# Reshaping a nanobody against a Streptomyces DUF5753 protein

Our target is a DUF5753 domain-containing protein from Streptomyces: MELEAQARLIEEYAGQIVPGLVQTEDYARALFEKFDPKATLNEIEELVTARMSRQALLSADPPPDVSLILDEAVLQRSFGGPAVMRAQLARLVDLTLTPTTVVQVLPFEHGGTCFGRGNADVDDPRKGRSSGL

Our starting binder is this nanobody, numbered sequentially along its chain: QVQLQESGGGLVQAGGSLRLTCALSERIDSPELVGWFRQPPGKEREFVASLLVKYDVTHYTDSVKGRFTISRDNAENTLYLQMNSLKTEDTAVYYCAAIDLGSPIRRNDYDYWGQGTQVTVSS

The predicted pose of the binder on its target:
Amino acid sequence: MELEAQARLIEEYAGQIVPGLVQTEDYARALFEKFDPKATLNEIEELVTARMSRQALLSADPPPDVSLILDEAVLQRSFGGPAVMRAQLARLVDLTLTPTTVVQVLPFEHGGTCFGRGNADVDDPRKGRSSGL
Amino acid sequence: QVQLQESGGGLVQAGGSLRLTCALSERIDSPELVGWFRQPPGKEREFVASLLVKYDVTHYTDSVKGRFTISRDNAENTLYLQMNSLKTEDTAVYYCAAIDLGSPIRRNDYDYWGQGTQVTVSS
């Protein structure tokens, strides 16, 4: 048996899409369908399953320290329609109830997006912003 | 800087209803997140409900889901908690709280808190 596990530190900034580690299943599906037009239905479901299985990190003992910094654009870009988006945003709020989780939204008024600099690749859901595994 | 003032608490019989009101000193849409917490007798303060203001996204603790409703009135700069089907376990001091636009959102570490209003549910 393991006597002790180290808590992971997870820090992530997102400019366009919700980080994969905290996506709902329906949000992730909508992303893969939109950004992977060559994928079959089976391939989409495999990607969704893989995305959800990685989220087991959040239930570790001890749980990770999580710090998410999201541009406001992340909350406004809709994937999967209003119901999927509302559930995704509710998931983010739910995560802040975890004692070791912090979520911060950078509002547009601060000019905090990295939009329009021309050097950012389009967020690709296959890459994953939290690729640390 | 936001000031918060709760009202509407009182004594009610189990199965009854109360509506709590939280008046904000600034526009209701200026905070990022507003919410309700409660502190039962002898227990730590616990989350009840929240509203992600710009997007009208609500979230509830499981024990109140379906019985409590968080809502707002923009014209009056007011946050509400409608509490129906009250149980003796809902007895607590209720607080409203807010997080400024752009501030970190942490459990139990909101930027502004009201003074609290007592809700007592008798059997």
């Amino acid at each position: 048996m393991e006597l002790e596990a180290q808590a992971r530190l997870i820090e992530e900034y997102a400019g366009q899409i919700v980080p994969g580690l905290v996506q709902t299943e329906d949000y992730a599906r909508a992303l893969f369908e939109k950004f992977d037009p060559k994928a079959t239905l089976n391939e989409i479901e495999e990607l969704v399953t893989a995305r959800m299985s990685r989220q087991a990190l959040l239930s570790a003992d001890p749980p990770p320290d999580v710090s998410l910094i999201l541009d406001e654009a992340v909350l406004q870009r809709s994937f999967g329609g209003p119901a999927v988006m509302r559930a995704q945003l509710a998931r983010l709020v739910d995560l802040t109830l975890t004692p070791t989780t912090v979520v911060q939204v950078l509002p547009f008024e601060h000019g905090g997006t990295c939009f329009g600099r021309g050097n950012a690749d389009v967020d690709d859901p296959r890459k994953g912003r939290s690729s640390g595994l | 800087q936001v000031q918060l003032q709760e009202s509407g608490g009182g004594l009610v019989q189990a199965g009854g209803s109360l509506r709590l009101t939280c008046a904000l000193s600034e526009r209701i849409d200026s905070p990022e997140l507003v919410g309700w917490f409660r502190q039962p007798p002898g227990k730590e303060r616990e989350f009840v409900a929240s509203l992600l203001v710009k997007y009208d996204v609500t979230h509830y603790t499981d024990s109140v889901k379906g019985r409590f409703t968080i809502s707002r009135d923009n014209a009056e700069n007011t946050l509400y908690l409608q509490m129906n089907s009250l149980k003796t376990e809902d007895t607590a001091v209720y607080y409203c709280a807010a997080i400024d636009l752009g501030s970190p959102i942490r459990r139990n570490d909101y930027d502004y808190w009201g003074q609290g209003t007592q809700v007592t549910v008798s059997s």

Every structure and binding outcome here is computed, and none has been measured.

## 1. N108G

We begin with N108G in the binder's CDR3, where Asn108 has no steady contact with the target. One would expect this mutant to bind more tightly than the starting design. Gly108 forms a backbone-to-backbone hydrogen bond with target Thr96, and binder Leu101 gains one with target Val105. Glycine's flexibility probably lets the loop settle closer. This becomes the reference, our best design so far.

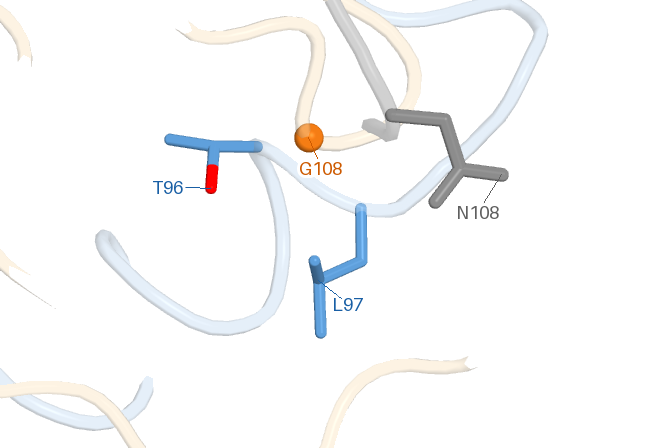
N108G beside target Thr96 and Leu97, with the old binder laid onto the new pose (old side chain gray, new residue orange, target blue). Each close-up shows one of several predicted models, with close polar atoms joined by dashes; the text goes by what most predictions agree on, which may be fewer bonds.

## 2. E32L

Next comes E32L in CDR1, replacing a glutamate with no lasting target contact. The predicted verdict on binding: worsened. Leu32 finds no partner either, and binder Gly102 and Pro104 lose their hold on target Gln104, so the cost may be indirect. We keep the reference.

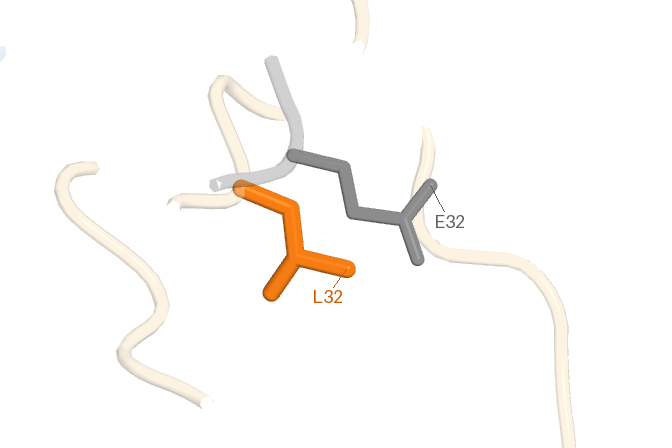
E32L, with no target residue close enough to draw.

## 3. K54V

In CDR2, K54V replaces a lysine that forms a salt bridge with target Glu72. This form is predicted to grip far less tightly. Valine, short and uncharged, makes no steady contact, which suggests the charge pairing matters. Lys54 stays.

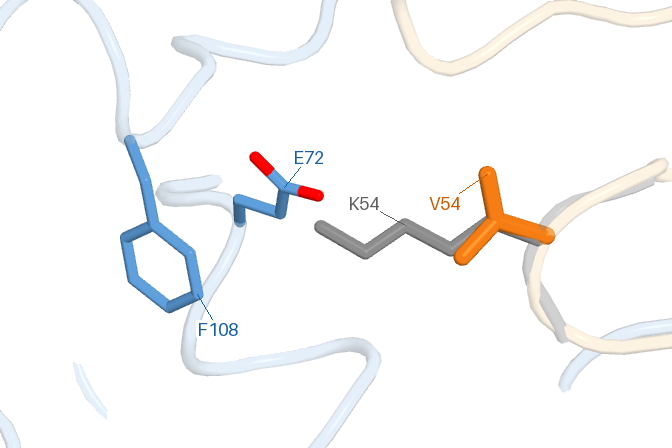
K54V with target Glu72 and Phe108.

## 4. G102L+I105E

Now take G102L+I105E in CDR3. The Gly102 backbone hydrogen-bonds to target Gln104, while Ile105 rests against target Thr96 and pairs backbones with target Val103. Here's the takeaway: predicted binding deteriorates sharply. No reliable binding arrangement emerges. Crowding from leucine or burial of glutamate's charge could be responsible, and we keep neither substitution.

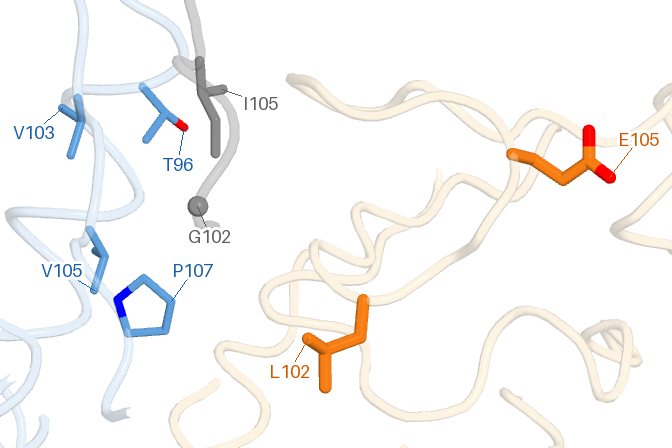
G102L+I105E laid onto the earlier pose, with target Thr96, Val103, Val105 and Pro107.

## 5. E32L+L52F

E32L+L52F changes CDR1 and CDR2 together, at positions that currently lack steady target contacts. We would expect tighter binding than the reference. Leu32 now reaches target Val105, and Phe52 lies against Leu89 and Val93 on a target helix. Since E32L alone was unfavorable, the phenylalanine probably tips the balance by covering that hydrophobic surface. Both substitutions enter the reference.

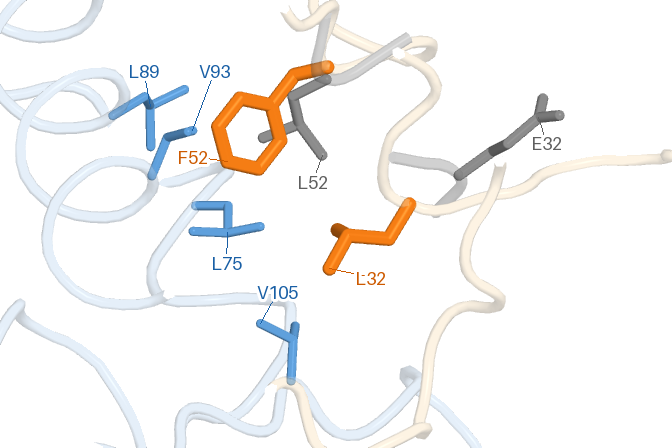
E32L+L52F with target Leu75, Leu89, Val93 and Val105.

## 6. G108N

G108N restores asparagine where the binder's glycine bonds to the backbone of target Thr96. The computed verdict: much worsened. That bond disappears, the binder shifts, and its Leu32 comes away from target Val105. This supports the idea that the loop needs glycine's freedom, so Gly108 stays.

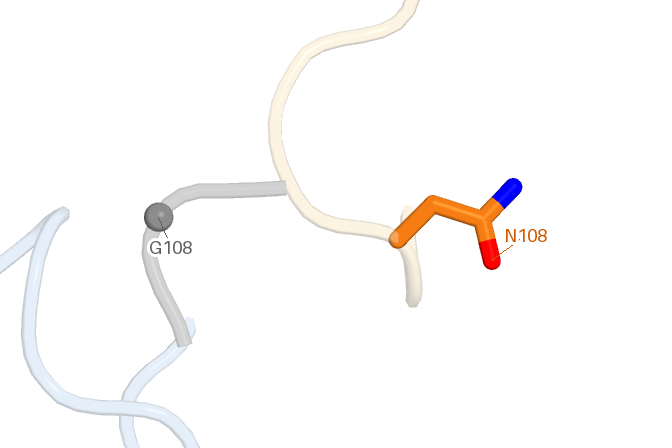
G108N, with the old binder laid onto the new pose and no target residue near enough to draw.

## 7. P104N+R107N

Consider P104N+R107N in CDR3. Pro104 touches target Gln104, while Arg107 touches target Pro99 and pairs backbones with target Thr96. The modelled grip is about as tight as before. Asn104 meets target Val102 instead, and Asn107 keeps the arginine's contacts, adding a backbone bond to target Thr98. Neither original side chain seems essential, but the reference stands.

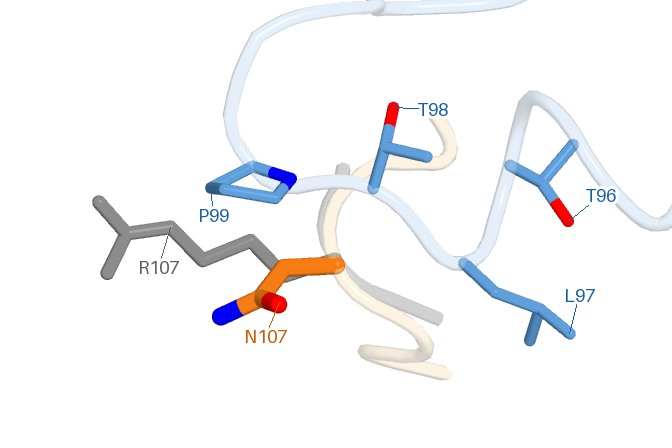
R107N with target Thr96, Leu97, Thr98 and Pro99.

## 8. R106H

Nearby, R106H replaces a binder arginine lying against Val102 on a target strand. The takeaway: predicted binding falls steeply. The mutant cannot be placed on the target with confidence. Perhaps a short, rigid ring cannot imitate arginine's long, flexible chain. We retain Arg106.

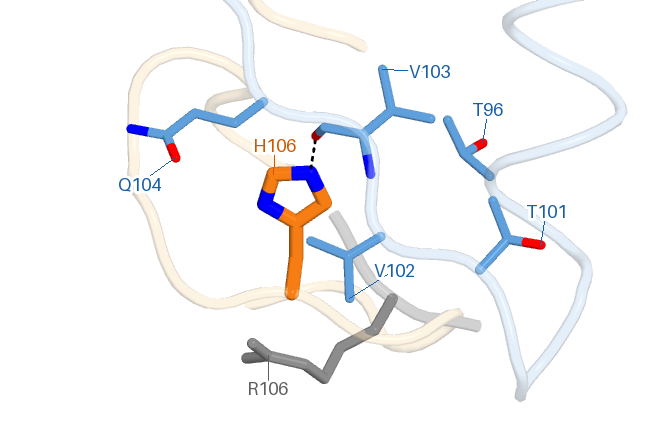
R106H with target Thr96 and Thr101 through Gln104.

## 9. I105N

I105N changes the CDR3 isoleucine that leans on target Thr96 and bonds to the backbone of target Val103. One would expect far weaker binding. Asn105 only grazes target Val102 and Val103, and the binder shifts. The hydrophobic side chain likely holds the backbone in position for pairing, so Ile105 stays.

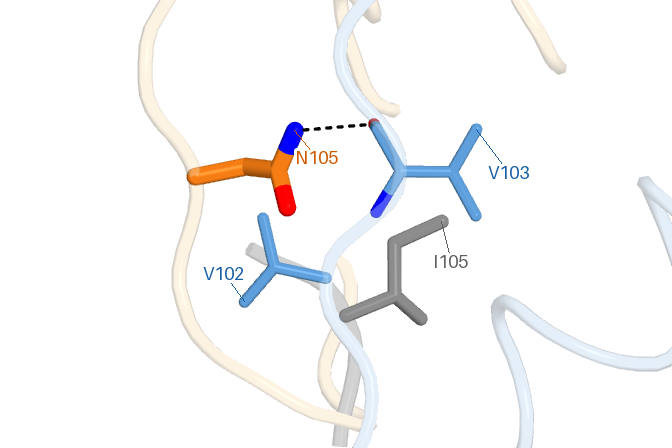
I105N by target Val102 and Val103, with the old binder laid onto the new pose.

## 10. G102S+S103Y

G102S+S103Y alters neighbors in CDR3. The Gly102 backbone bonds to target Gln104 and Val105, while Ser103 brushes target Val103 and Gln104. The predicted verdict: greatly worsened. Ser102 touches target Pro107 and keeps the Gln104 bond but loses the one to Val105, and Tyr103 hardly engages. Added bulk may distort the loop, though we cannot separate the substitutions. Both are dropped.

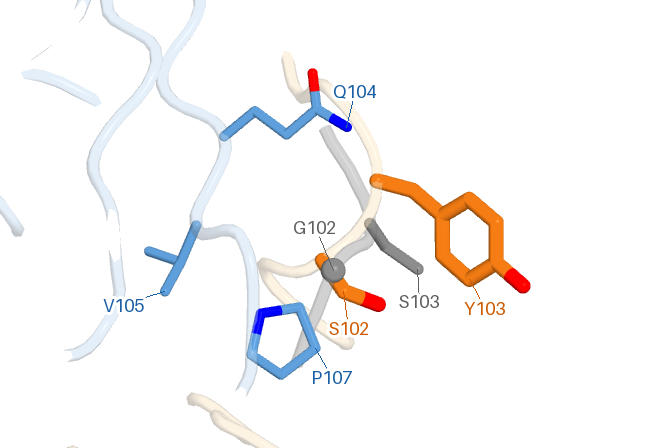
G102S+S103Y with target Gln104, Val105 and Pro107.

## 11. F52V

Back in CDR2, F52V replaces the ring resting on target Leu89 and Val93. This form is predicted to grip less tightly. Val52 scarcely reaches Val93, suggesting that a side chain here needs size as well as hydrophobicity. Phe52 remains.

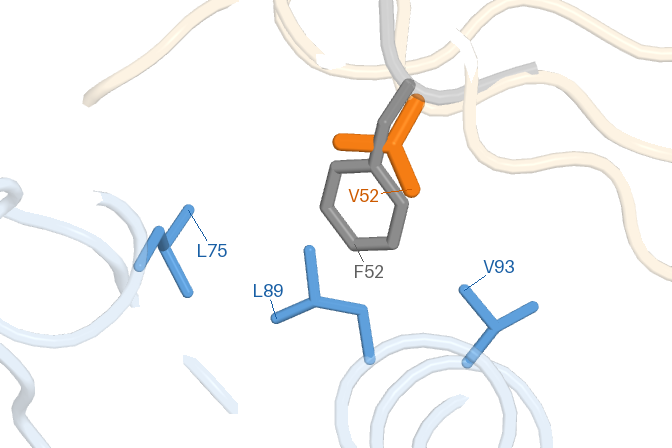
F52V with target Leu75, Leu89 and Val93.

## 12. P104R

P104R swaps the CDR3 proline that touches target Gln104. Here's the takeaway: computed binding holds roughly steady. Arg104 keeps that contact and adds target Val102, so extra contact need not bring a gain. The position appears tolerant, and the reference is unchanged.

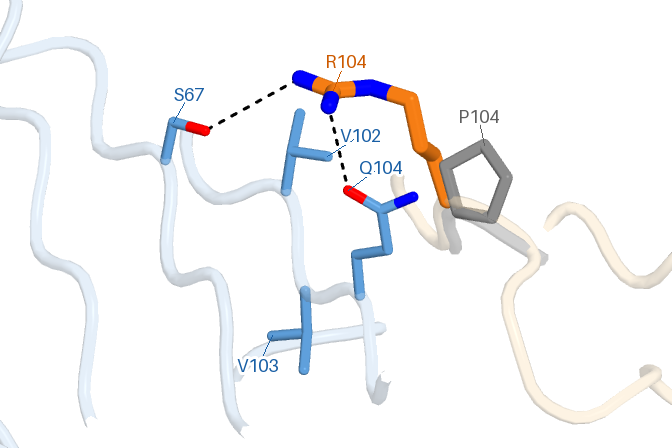
P104R with target Ser67, Val102, Val103 and Gln104.

## 13. Y55H+R106K

Y55H+R106K spans CDR2, where Tyr55 sits against target Leu75 and Gln76, and CDR3, where Arg106 meets target Val102. We would expect this mutant to bind far more weakly. Yet both new residues keep those partners, and His55 adds a hydrogen bond to the Leu75 backbone. The contacts don't explain the loss or tell us which substitution causes it. We take neither.

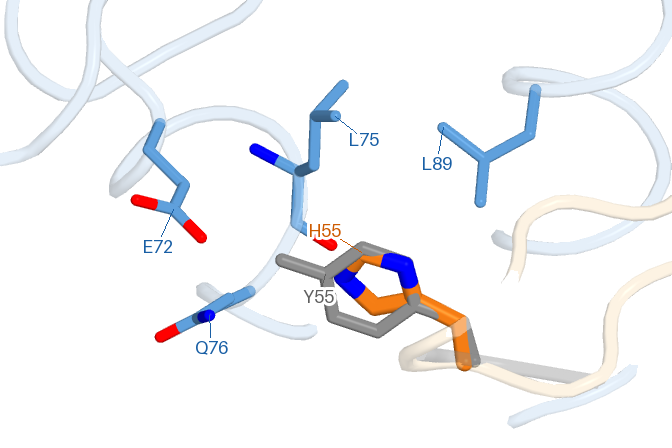
Y55H with target Glu72, Leu75, Gln76 and Leu89.

## 14. L33F

In CDR1, L33F enlarges a residue touching target Val93. The modelled verdict: much worsened. Phe33 still meets Val93, but binder Phe47, His59 and Leu101 lose contact with target Val93, Ala90 and Glu72, respectively. The ring may wedge other residues out of place. Leu33 stays.

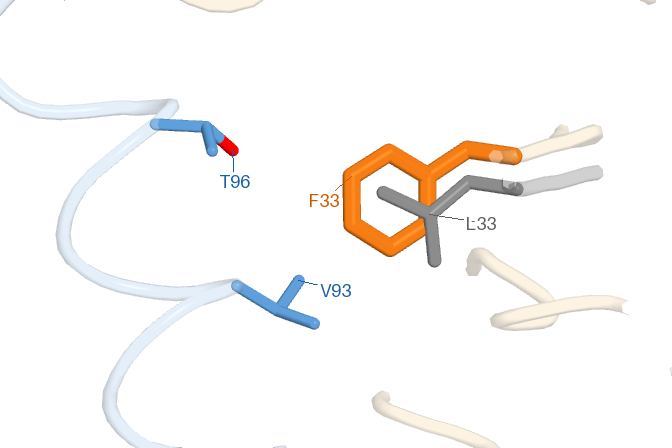
L33F with target Val93 and Thr96.

## 15. R107I

R107I revisits the CDR3 arginine that touches target Pro99 and pairs backbones with target Thr96. The predicted grip is far looser, and no dependable placement emerges. Since asparagine is tolerated here alongside P104N, lost charge is an unlikely explanation. Isoleucine branches close to the backbone and may hinder the shape needed for pairing. We keep Arg107.

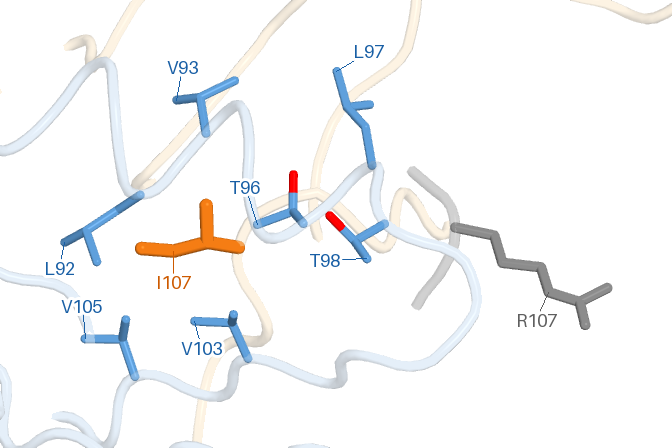
R107I laid onto the earlier pose, with target residues including Val93, Thr96, Leu97 and Thr98.

## 16. L101F

L101F enlarges the CDR3 leucine set against target Glu72, Val105 and Pro107. The takeaway: predicted binding improves. Phe101 has the same partners, and binder Tyr55 now also rests on target Glu72. The broad ring probably fills this space more completely. This is our new reference.

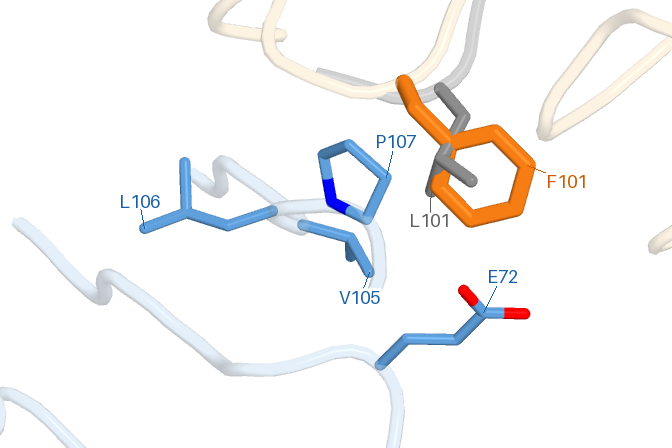
L101F with target Glu72, Val105, Leu106 and Pro107.

## 17. L32G

L32G removes the CDR1 side chain that touches target Val105. One would expect much weaker binding. Gly32 has no steady contact, and binder Phe47 and Phe52 lose target Val93 and Leu89, respectively, despite gains elsewhere in CDR2. With Phe52 present, leucine seems to support the surrounding packing. The reference stands.

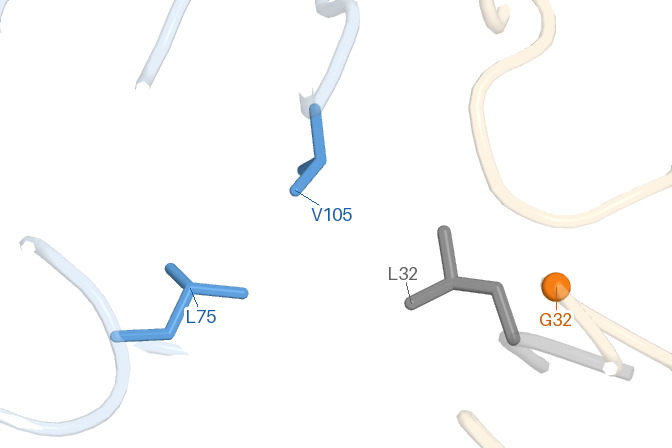
L32G with target Leu75 and Val105.

## What this target wants

Our best design carries E32L+L52F+L101F+N108G. Its interface is confidently modelled, and it is predicted to bind far better than the start.

Here is its sequence: QVQLQESGGGLVQAGGSLRLTCALSERIDSPLLVGWFRQPPGKEREFVASLFVKYDVTHYTDSVKGRFTISRDNAENTLYLQMNSLKTEDTAVYYCAAIDFGSPIRRGDYDYWGQGTQVTVSS

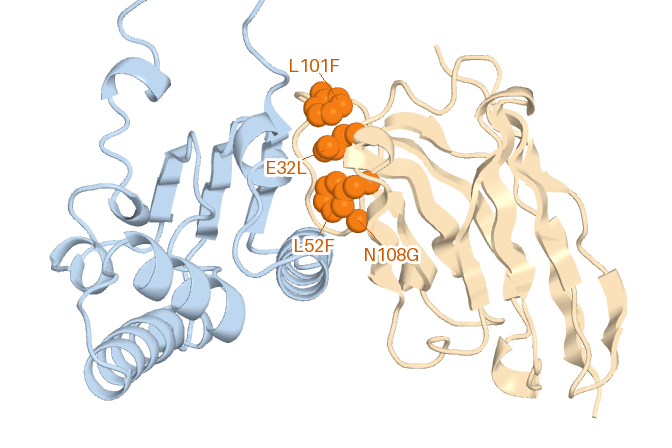
The final complex, target pale blue and binder pale orange, with the side chains changed by E32L+L52F+L101F+N108G as orange spheres.

So what do the predictions favor? First, a CDR3 whose backbone can hydrogen-bond along target Thr96, Thr98 and Val103 through Val105. In the binder, that points to glycine at 108 and probably 102, hydrophobic isoleucine at 105 and a long arginine at 106. Position 104 is more forgiving.

Second, they favor well-fitted hydrophobic side chains: binder Phe52 on target Leu75, Leu89 and Val93, and binder Phe101 on target Val105 and Pro107. Binder Leu32 also covers Val105, though only with Phe52 present.

Third, they favor a positive charge at binder position 54, facing target Glu72. Binder Tyr55 and His59 hydrogen-bond to target Glu72 and Asp94, respectively, but neither is tested alone.

In the binder, the predictions argue against shrinking Leu32 or Phe52, removing the Lys54 charge, making position 105 polar, or placing phenylalanine at 33, histidine at 106 or isoleucine at 107. They also disfavor the pairs G102S+S103Y and Y55H+R106K.